A nanobody against the ribosomal silencing factor RsfS

A tryptophan on a β-strand is the landmark of this site on the bacterial protein RsfS, with a glutamate on a neighbouring strand and aromatic and leucine side chains on a nearby helical stretch. Every structure and binding effect we will look at came from computation, not from experiment.

The target sequence was: MLEGYELAKKITELMLEKKAFDIKIIDLKGQNSSFDFFVLATGSVDQHIKTIADFVAKALSKLGVKPAGSEGKSNLNWVLLDYSEVIVHIFDPESREFYKLEKLFDDCVIEDIEEPEIA

The starting nanobody was: QVQLQESGGGLVQAGDSLRLSCTTSGSTFSELNYGWFRQAPGEEREFGASISKLGIPLYADSVKGRFTISRDNAKNTVYLQMNSLKAEDTAVYYCAASDPPIVRNPEGVEYWGQGTQVTVSS

Predicted complex (target, then binder):
Amino acid sequence: MLEGYELAKKITELMLEKKAFDIKIIDLKGQNSSFDFFVLATGSVDQHIKTIADFVAKALSKLGVKPAGSEGKSNLNWVLLDYSEVIVHIFDPESREFYKLEKLFDDCVIEDIEEPEIA
Amino acid sequence: QVQLQESGGGLVQAGDSLRLSCTTSGSTFSELNYGWFRQAPGEEREFGASISKLGIPLYADSVKGRFTISRDNAKNTVYLQMNSLKAEDTAVYYCAASDPPIVRNPEGVEYWGQGTQVTVSS
């Protein structure tokens, strides 16, 4: 069963397959929150963000994991996918920089997901 | 055009609770993000809390664990439950609404209420 941190990590792997960047996992456990993790990522343009979001949703559906809801699919500058324990946030570059969502979580453990080196 | 009306402010003693309400008009309530900002005399307007269209909340560090934001789409109302109030919480509290998300920065807010005064005496 795919849940918790393993779900968050799987989502980051799927995002990397579609070339999302600036990927972070924010560990919210210990914040008295209904959610355990945020996964943040950036896509370059609206069509790229749609590709990332659709691929994540489709891949997880094949594993029996469906979202409780989504936001932002009409404008594609900040897409949110609600997987209950894990909240996925996919931004365009301007929105990522304007909002700086991670600044609200300076007291949390934040894992940066590195792109593989090209050898 | 969206209009916001705050209510529930007042004078309380430290340690008390208050519940603020913000009712919207002029637009579909469920299509907006909402938040609460506050401004003490001589200070800049400060982020308190926000709640997304799906009901995902965000909080400033200064209010985490004491304040709870919620929304009731059936009543077109956003609430701020403020527990364990401190003198430092004294401020005018502004309801905010925006189609873009509300996170930290007042500059991205499209609509503001008129504000409601909260005063916490020791």
């Amino acid at each position: 069963m795919l849940e918790g941190y393993e779900l968050a990590k799987k989502i980051t792997e799927l995002m990397l397959e579609k070339k999302a960047f600036d990927i972070k996992i924010i560990d919210l456990k210990g914040q008295n929150s209904s959610f355990d993790f945020f996964v943040l990522a950036t896509g370059s343009v609206d069509q790229h963000i749609k590709t990332i979001a659709d691929f994540v949703a489709k891949a997880l559906s094949k594993l029996g994991v469906k979202p409780a809801g989504s936001e932002g699919k009409s404008n594609l500058n900040w897409v949110l996918l609600d997987y209950s324990e894990v909240i996925v946030h996919i931004f365009d570059p301007e929105s990522r920089e304007f909002y700086k969502l991670e600044k609200l979580f300076d007291d949390c453990v934040i894992e940066d997901i590195e792109e593989p080196e090209i050898a | 055009q969206v209009q916001l009306q705050e209510s529930g402010g007042g004078l309380v003693q430290a340690g008390d609770s208050l519940r603020l309400s913000c009712t919207t008009s002029g637009s579909t309530f469920s299509e907006l993000n909402y938040g609460w900002f506050r401004q003490a005399p001589g200070e800049e307007r400060e982020f308190g809390a926000s709640i997304s269209k799906l009901g995902i909340p965000l909080y400033a560090d200064s209010v985490k664990g004491r304040f709870t934001i919620s929304r009731d789409n059936a009543k077109n109302t956003v609430y701020l439950q403020m527990n364990s109030l401190k003198a430092e919480d004294t401020a005018v509290y502004y309801c905010a609404a925006s189609d873009p998300p509300i996170v930290r920065n007042p500059e991205g807010v499209e609509y503001w209420g008129q504000g409601t005064q909260v005063t916490v005496s020791s």

Numbering runs sequentially along each chain, not by an antibody scheme. At the outset, the binder's CDR2 hydrogen-bonded to target Glu71, while its CDR3 lay against target Trp78, Tyr99 and Leu101. Each variant was compared with the parent sequence, meaning the best design up to then. Substitutions always refer to the binder.

Taken together, Lys53→Arg + Arg104→Tyr appeared to disfavor predicted binding strongly. In the parent, binder Lys53 in CDR2 made a backbone hydrogen bond to target Glu71, and binder Arg104 in CDR3 bonded to the backbone of target Tyr99. The variant could not be placed reliably, leaving the cause unclear.

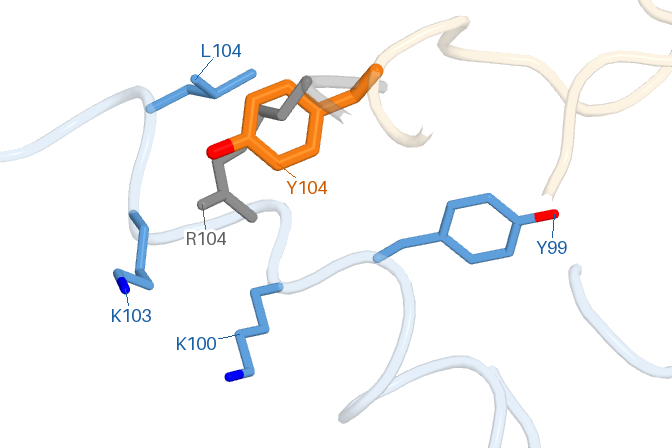
Arg104→Tyr near target Tyr99, Lys103 and Leu104, with the old side chain gray, the new one orange and target residues blue. Each close-up shows one of several predicted models, with close polar atoms joined by dashes; the text counts only contacts that most of the models share.

Next, Lys53→Gln + Pro100→Ile + Arg104→Phe + Asn105→Leu raised predicted binding and became the parent sequence. The pose shifted, and CDR3 traded hydrogen bonds to the target backbone for nonpolar contact. Binder Phe104 nestled against target Trp78, Tyr99, Leu101 and Leu104, binder Ile100 reached the first two, and binder Leu105 met target Tyr99. Covering this greasy patch plausibly helped, though no single substitution can take the credit.

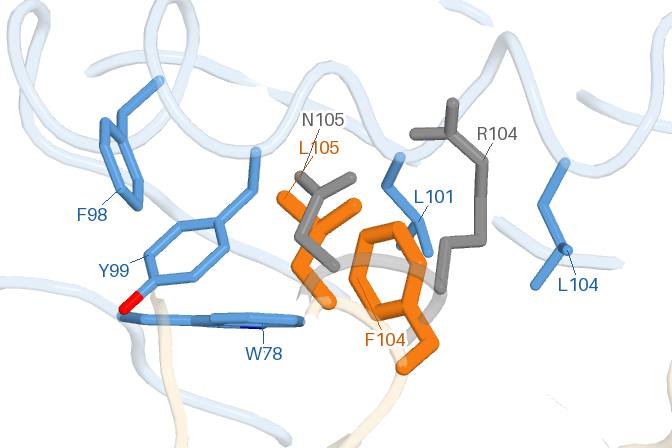
Arg104→Phe + Asn105→Leu near target Trp78, Tyr99 and Leu104, with the old binder laid onto the new pose.

Modelling Asn33→Thr + Gln53→Arg + Phe104→Arg + Leu105→Asn suggested much poorer binding. The pose moved and the hydrogen bonds to the backbone of target Phe98 and Tyr99 returned, but binder positions 100 and 104 both left target Trp78. Those bonds seemed a poor exchange for the packing.

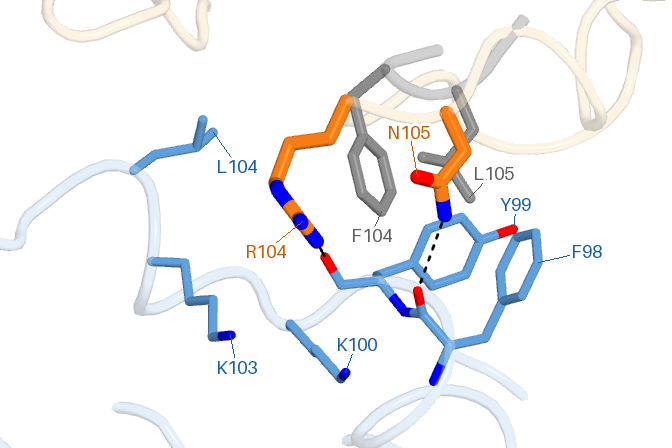
Phe104→Arg + Leu105→Asn near target Phe98, Tyr99 and Leu104, with the old binder laid onto the new pose.

The Asn33→Tyr + Leu54→Ile + Leu105→Tyr + Glu107→Ser variant was predicted to be a far worse binder than the parent. Binder Leu54 had lain along target Gly69, Ser70 and Glu71, and binder Leu105 and Glu107 against target Tyr99 and Phe98, respectively. No dependable pose emerged to show which change mattered.

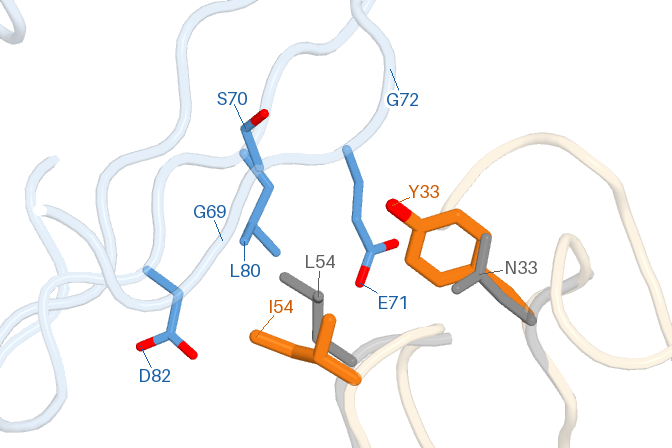
Leu54→Ile + Asn33→Tyr near target Gly69, Ser70 and Glu71, with the variant laid onto the earlier pose.

Introduced into the parent, Pro57→Thr + Ile100→Glu + Ile102→Pro + Phe104→Tyr produced a large loss in computed binding. Binder Tyr104 kept the phenylalanine's contacts and added hydrogen bonds. However, binder Pro102 held only target Trp78, where isoleucine had also reached target Phe38, His89 and Leu101, and binder Glu100 swapped its packing for a bond to target Asn77. Thinner nonpolar coverage may explain the loss.

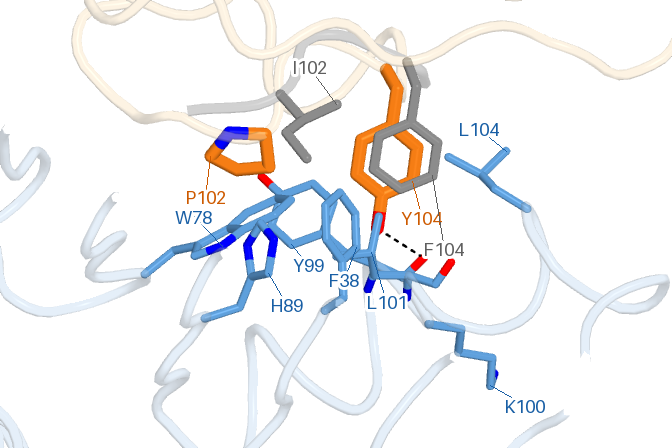
Phe104→Tyr + Ile102→Pro near target Phe38, Trp78, Tyr99 and Leu101.

For Val109→Ala, the predicted change in binding was an increase, and it was carried forward. Neither side chain at this CDR3 position touched the target consistently, so the contacts offer no explanation.

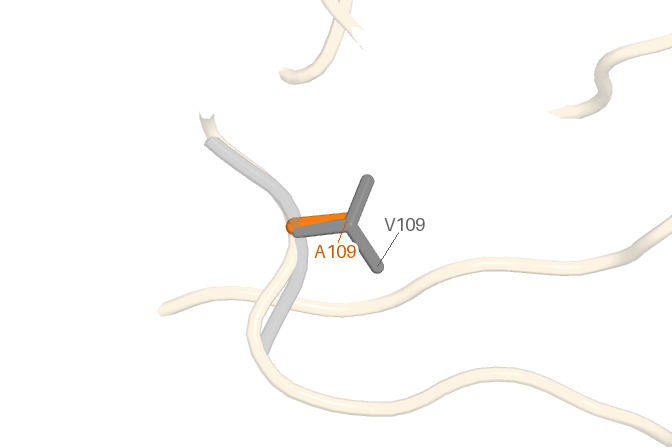
Val109→Ala, with no target residue close enough to be drawn.

As a pair, Leu58→Ile + Ile100→Asp appeared to favor predicted binding, giving a new parent sequence. Binder Ile58 in CDR2 kept leucine's contacts with target Phe35, Phe38 and Phe105. Binder Asp100 still rested on target Trp78 and Tyr99 but added hydrogen bonds to target Asn77 and Tyr99. A short carboxylate may suit this edge of the patch, although the substitutions were not separated.

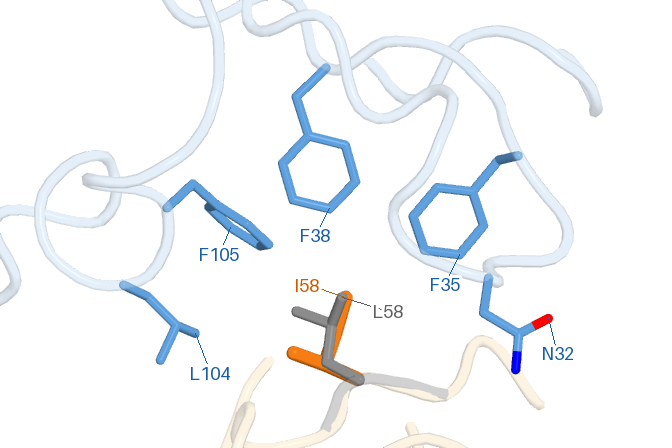
Leu58→Ile near target Phe35, Phe38 and Phe105.

Then Asp100→Ile + Leu105→Gln lowered computed binding. Binder position 100 kept its packing but lost both hydrogen bonds, while binder Gln105 gained a bond to the backbone of target Tyr99 and let go of target Phe98. Either loss could have been responsible.

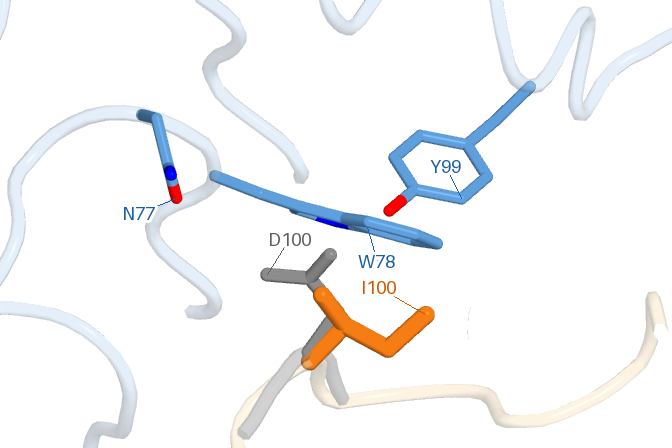
Asp100→Ile near target Asn77, Trp78 and Tyr99.

The prediction for Pro101→Met pointed to much poorer binding. In CDR3, proline had sat against target Trp78 and Leu80, whereas methionine touched target Tyr99 instead. Binder Asp100 also lost its bond to target Asn77, and binder Ile58 left target Phe35 and Phe105. The rigid proline ring probably helped hold the loop in register.

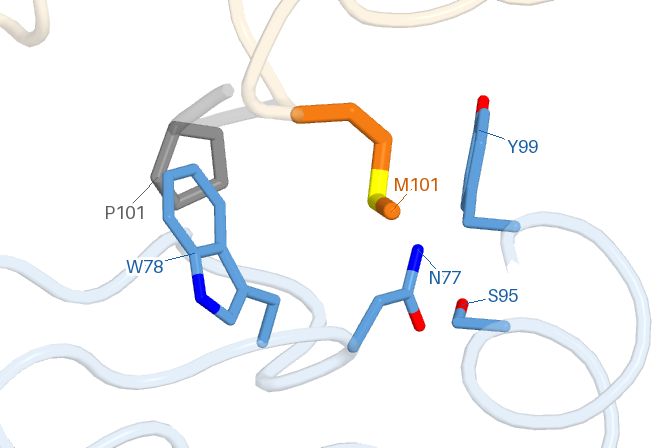
Pro101→Met near target Asn77, Trp78 and Tyr99, with the old binder laid onto the new pose.

The Leu54→Arg variant was expected to bind far worse than the parent. Arginine gained a salt bridge to target Asp82 and a bond to the backbone of target Ala68. Yet binder Gln53 lost its backbone bond to target Glu71, binder Ile56 left target Ile87, and binder Asp100 left target Asn77. The long, charged side chain seemed to win its contacts at the expense of others.

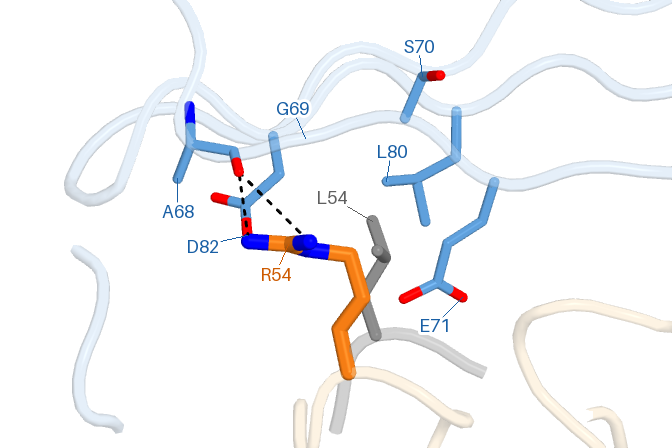
Leu54→Arg near target Ala68, Glu71 and Asp82.

Placed in the parent, Ser52→Gly + Asp100→Lys + Phe104→Met + Gly108→Arg produced a steep fall in predicted binding, with no trustworthy pose. The set removed binder Ser52's hydroxyl, which had bonded to target Glu71, reversed the charge beside target Asn77 and took away the ring beside target Trp78. Any of these might have been costly.

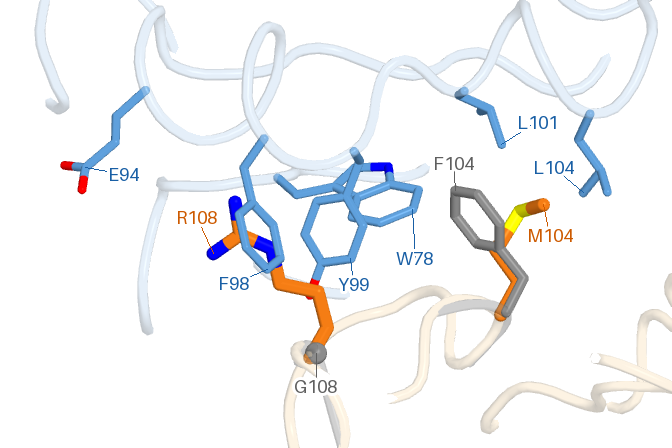
Phe104→Met + Gly108→Arg near target Trp78, Phe98 and Tyr99, with the variant laid onto the earlier pose.

With Leu54→Lys, the computed change in binding was a large decrease. The nanobody adopted a different pose, in which lysine met target Gln31 and formed a salt bridge with target Asp107, away from the strand that leucine had covered. That stretch, target Gly69 to Glu71, apparently preferred a compact nonpolar partner.

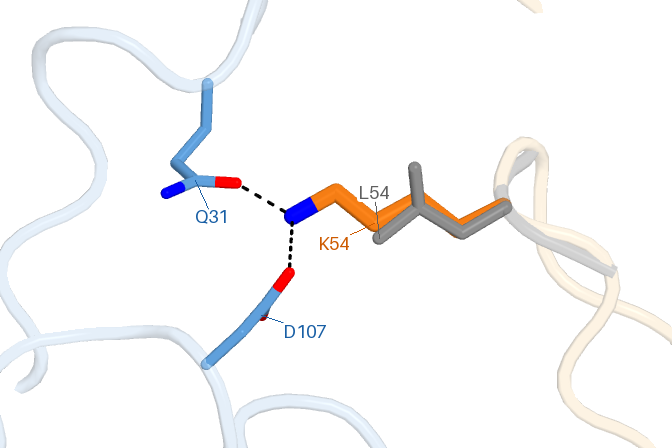
Leu54→Lys near target Gln31 and Asp107, with the old binder laid onto the new pose.

Taken together, Asn33→Ala + Asp99→Gly appeared to disfavor predicted binding. Binder Asn33 in CDR1 had only grazed target Glu71, and binder Asp99 target Asn75, and neither replacement kept steady contact. Binder Ile102 also slipped off target Phe38, perhaps because glycine loosened CDR3.

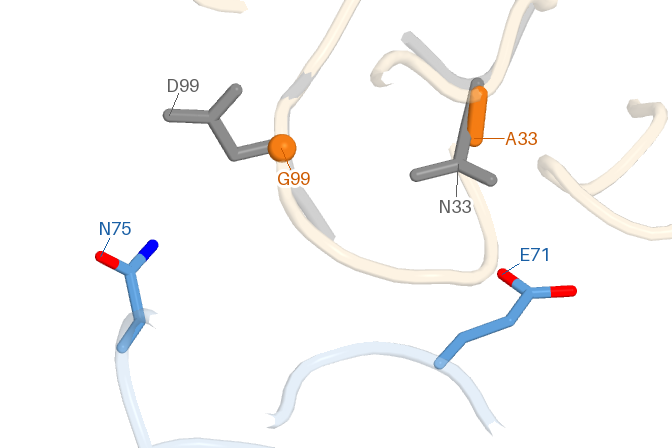
Asp99→Gly + Asn33→Ala near target Glu71 and Asn75.

Here Leu54→Asn sharply lowered predicted binding and left the pose uncertain. Asparagine is close to leucine in size but polar, which suggested that the packing along target Gly69 to Glu71 depended on nonpolar character as well as fit.

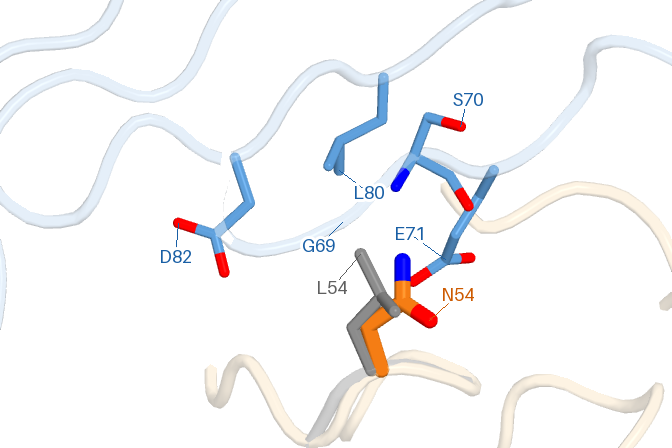
Leu54→Asn near target Gly69, Ser70 and Glu71, with the variant laid onto the earlier pose.

Modelling Gln53→Pro + Leu54→Asn + Pro101→Trp + Phe104→Val suggested far poorer binding, again without a credible pose. The set altered CDR2 contacts with target Glu71 and CDR3 contacts with target Trp78 at once. Leu54→Asn had already been damaging alone, so we learned little about the others.

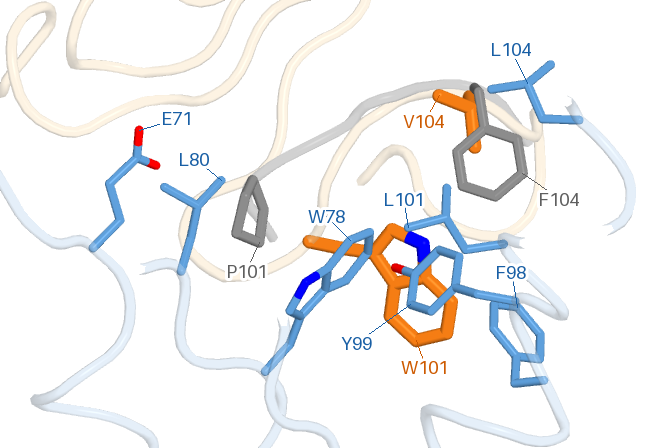
Pro101→Trp + Phe104→Val near target Trp78, Leu80 and Tyr99, with the variant laid onto the earlier pose.

The Phe104→Val variant was predicted to be a much worse binder than the parent. Valine still touched target Tyr99 and Leu104 but no longer reached target Trp78 or Leu101, and binder Ile102 lost target Phe38. This isolated substitution suggested that being nonpolar was not enough, and that the position needed the ring's reach.

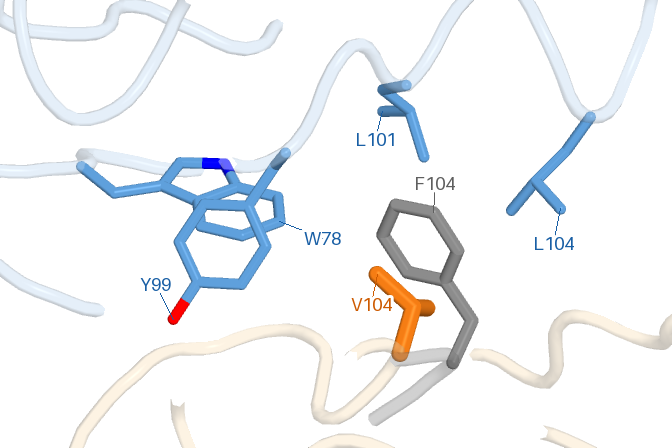
Phe104→Val near target Trp78, Tyr99, Leu101 and Leu104.

The best design overall therefore carried Lys53→Gln + Leu58→Ile + Pro100→Asp + Arg104→Phe + Asn105→Leu + Val109→Ala. It had a confidently modelled interface and was predicted to bind far better than the starting nanobody.

Its sequence was: QVQLQESGGGLVQAGDSLRLSCTTSGSTFSELNYGWFRQAPGEEREFGASISQLGIPIYADSVKGRFTISRDNAKNTVYLQMNSLKAEDTAVYYCAASDDPIVFLPEGAEYWGQGTQVTVSS

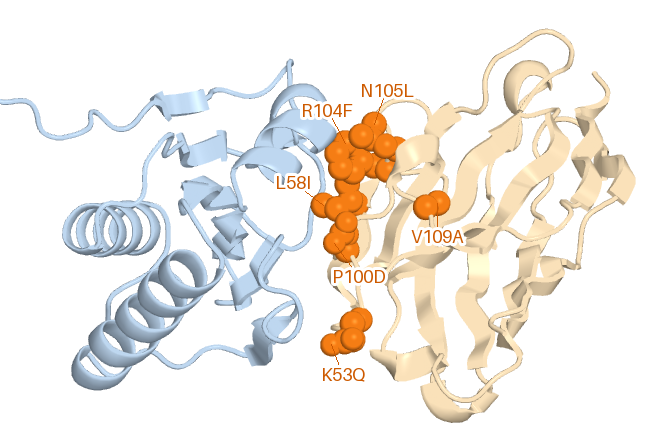
The final complex, with the target pale blue, the binder pale orange and side chains that differ from the start as orange spheres.

So what does RsfS want from a binder? The predictions favored nonpolar cover over target Trp78, Tyr99, Leu101 and Leu104, centred on phenylalanine at binder position 104, with proline at 101. Binder Ile102 and Leu105 extended that cover, and binder Asp100 hydrogen-bonded at its edge, though these were only changed in combination. In CDR2, the predictions favored leucine at binder position 54 along the target strand, in a design where binder Ser52 and Gln53 bonded to target Glu71 and binder Ile56 and Ile58 met target Phe35.

They disfavored charged or polar side chains at binder position 54, a small one at 104 and a flexible methionine at 101. Above all, a new salt bridge or hydrogen bond did not raise predicted binding when it came at the cost of existing packing.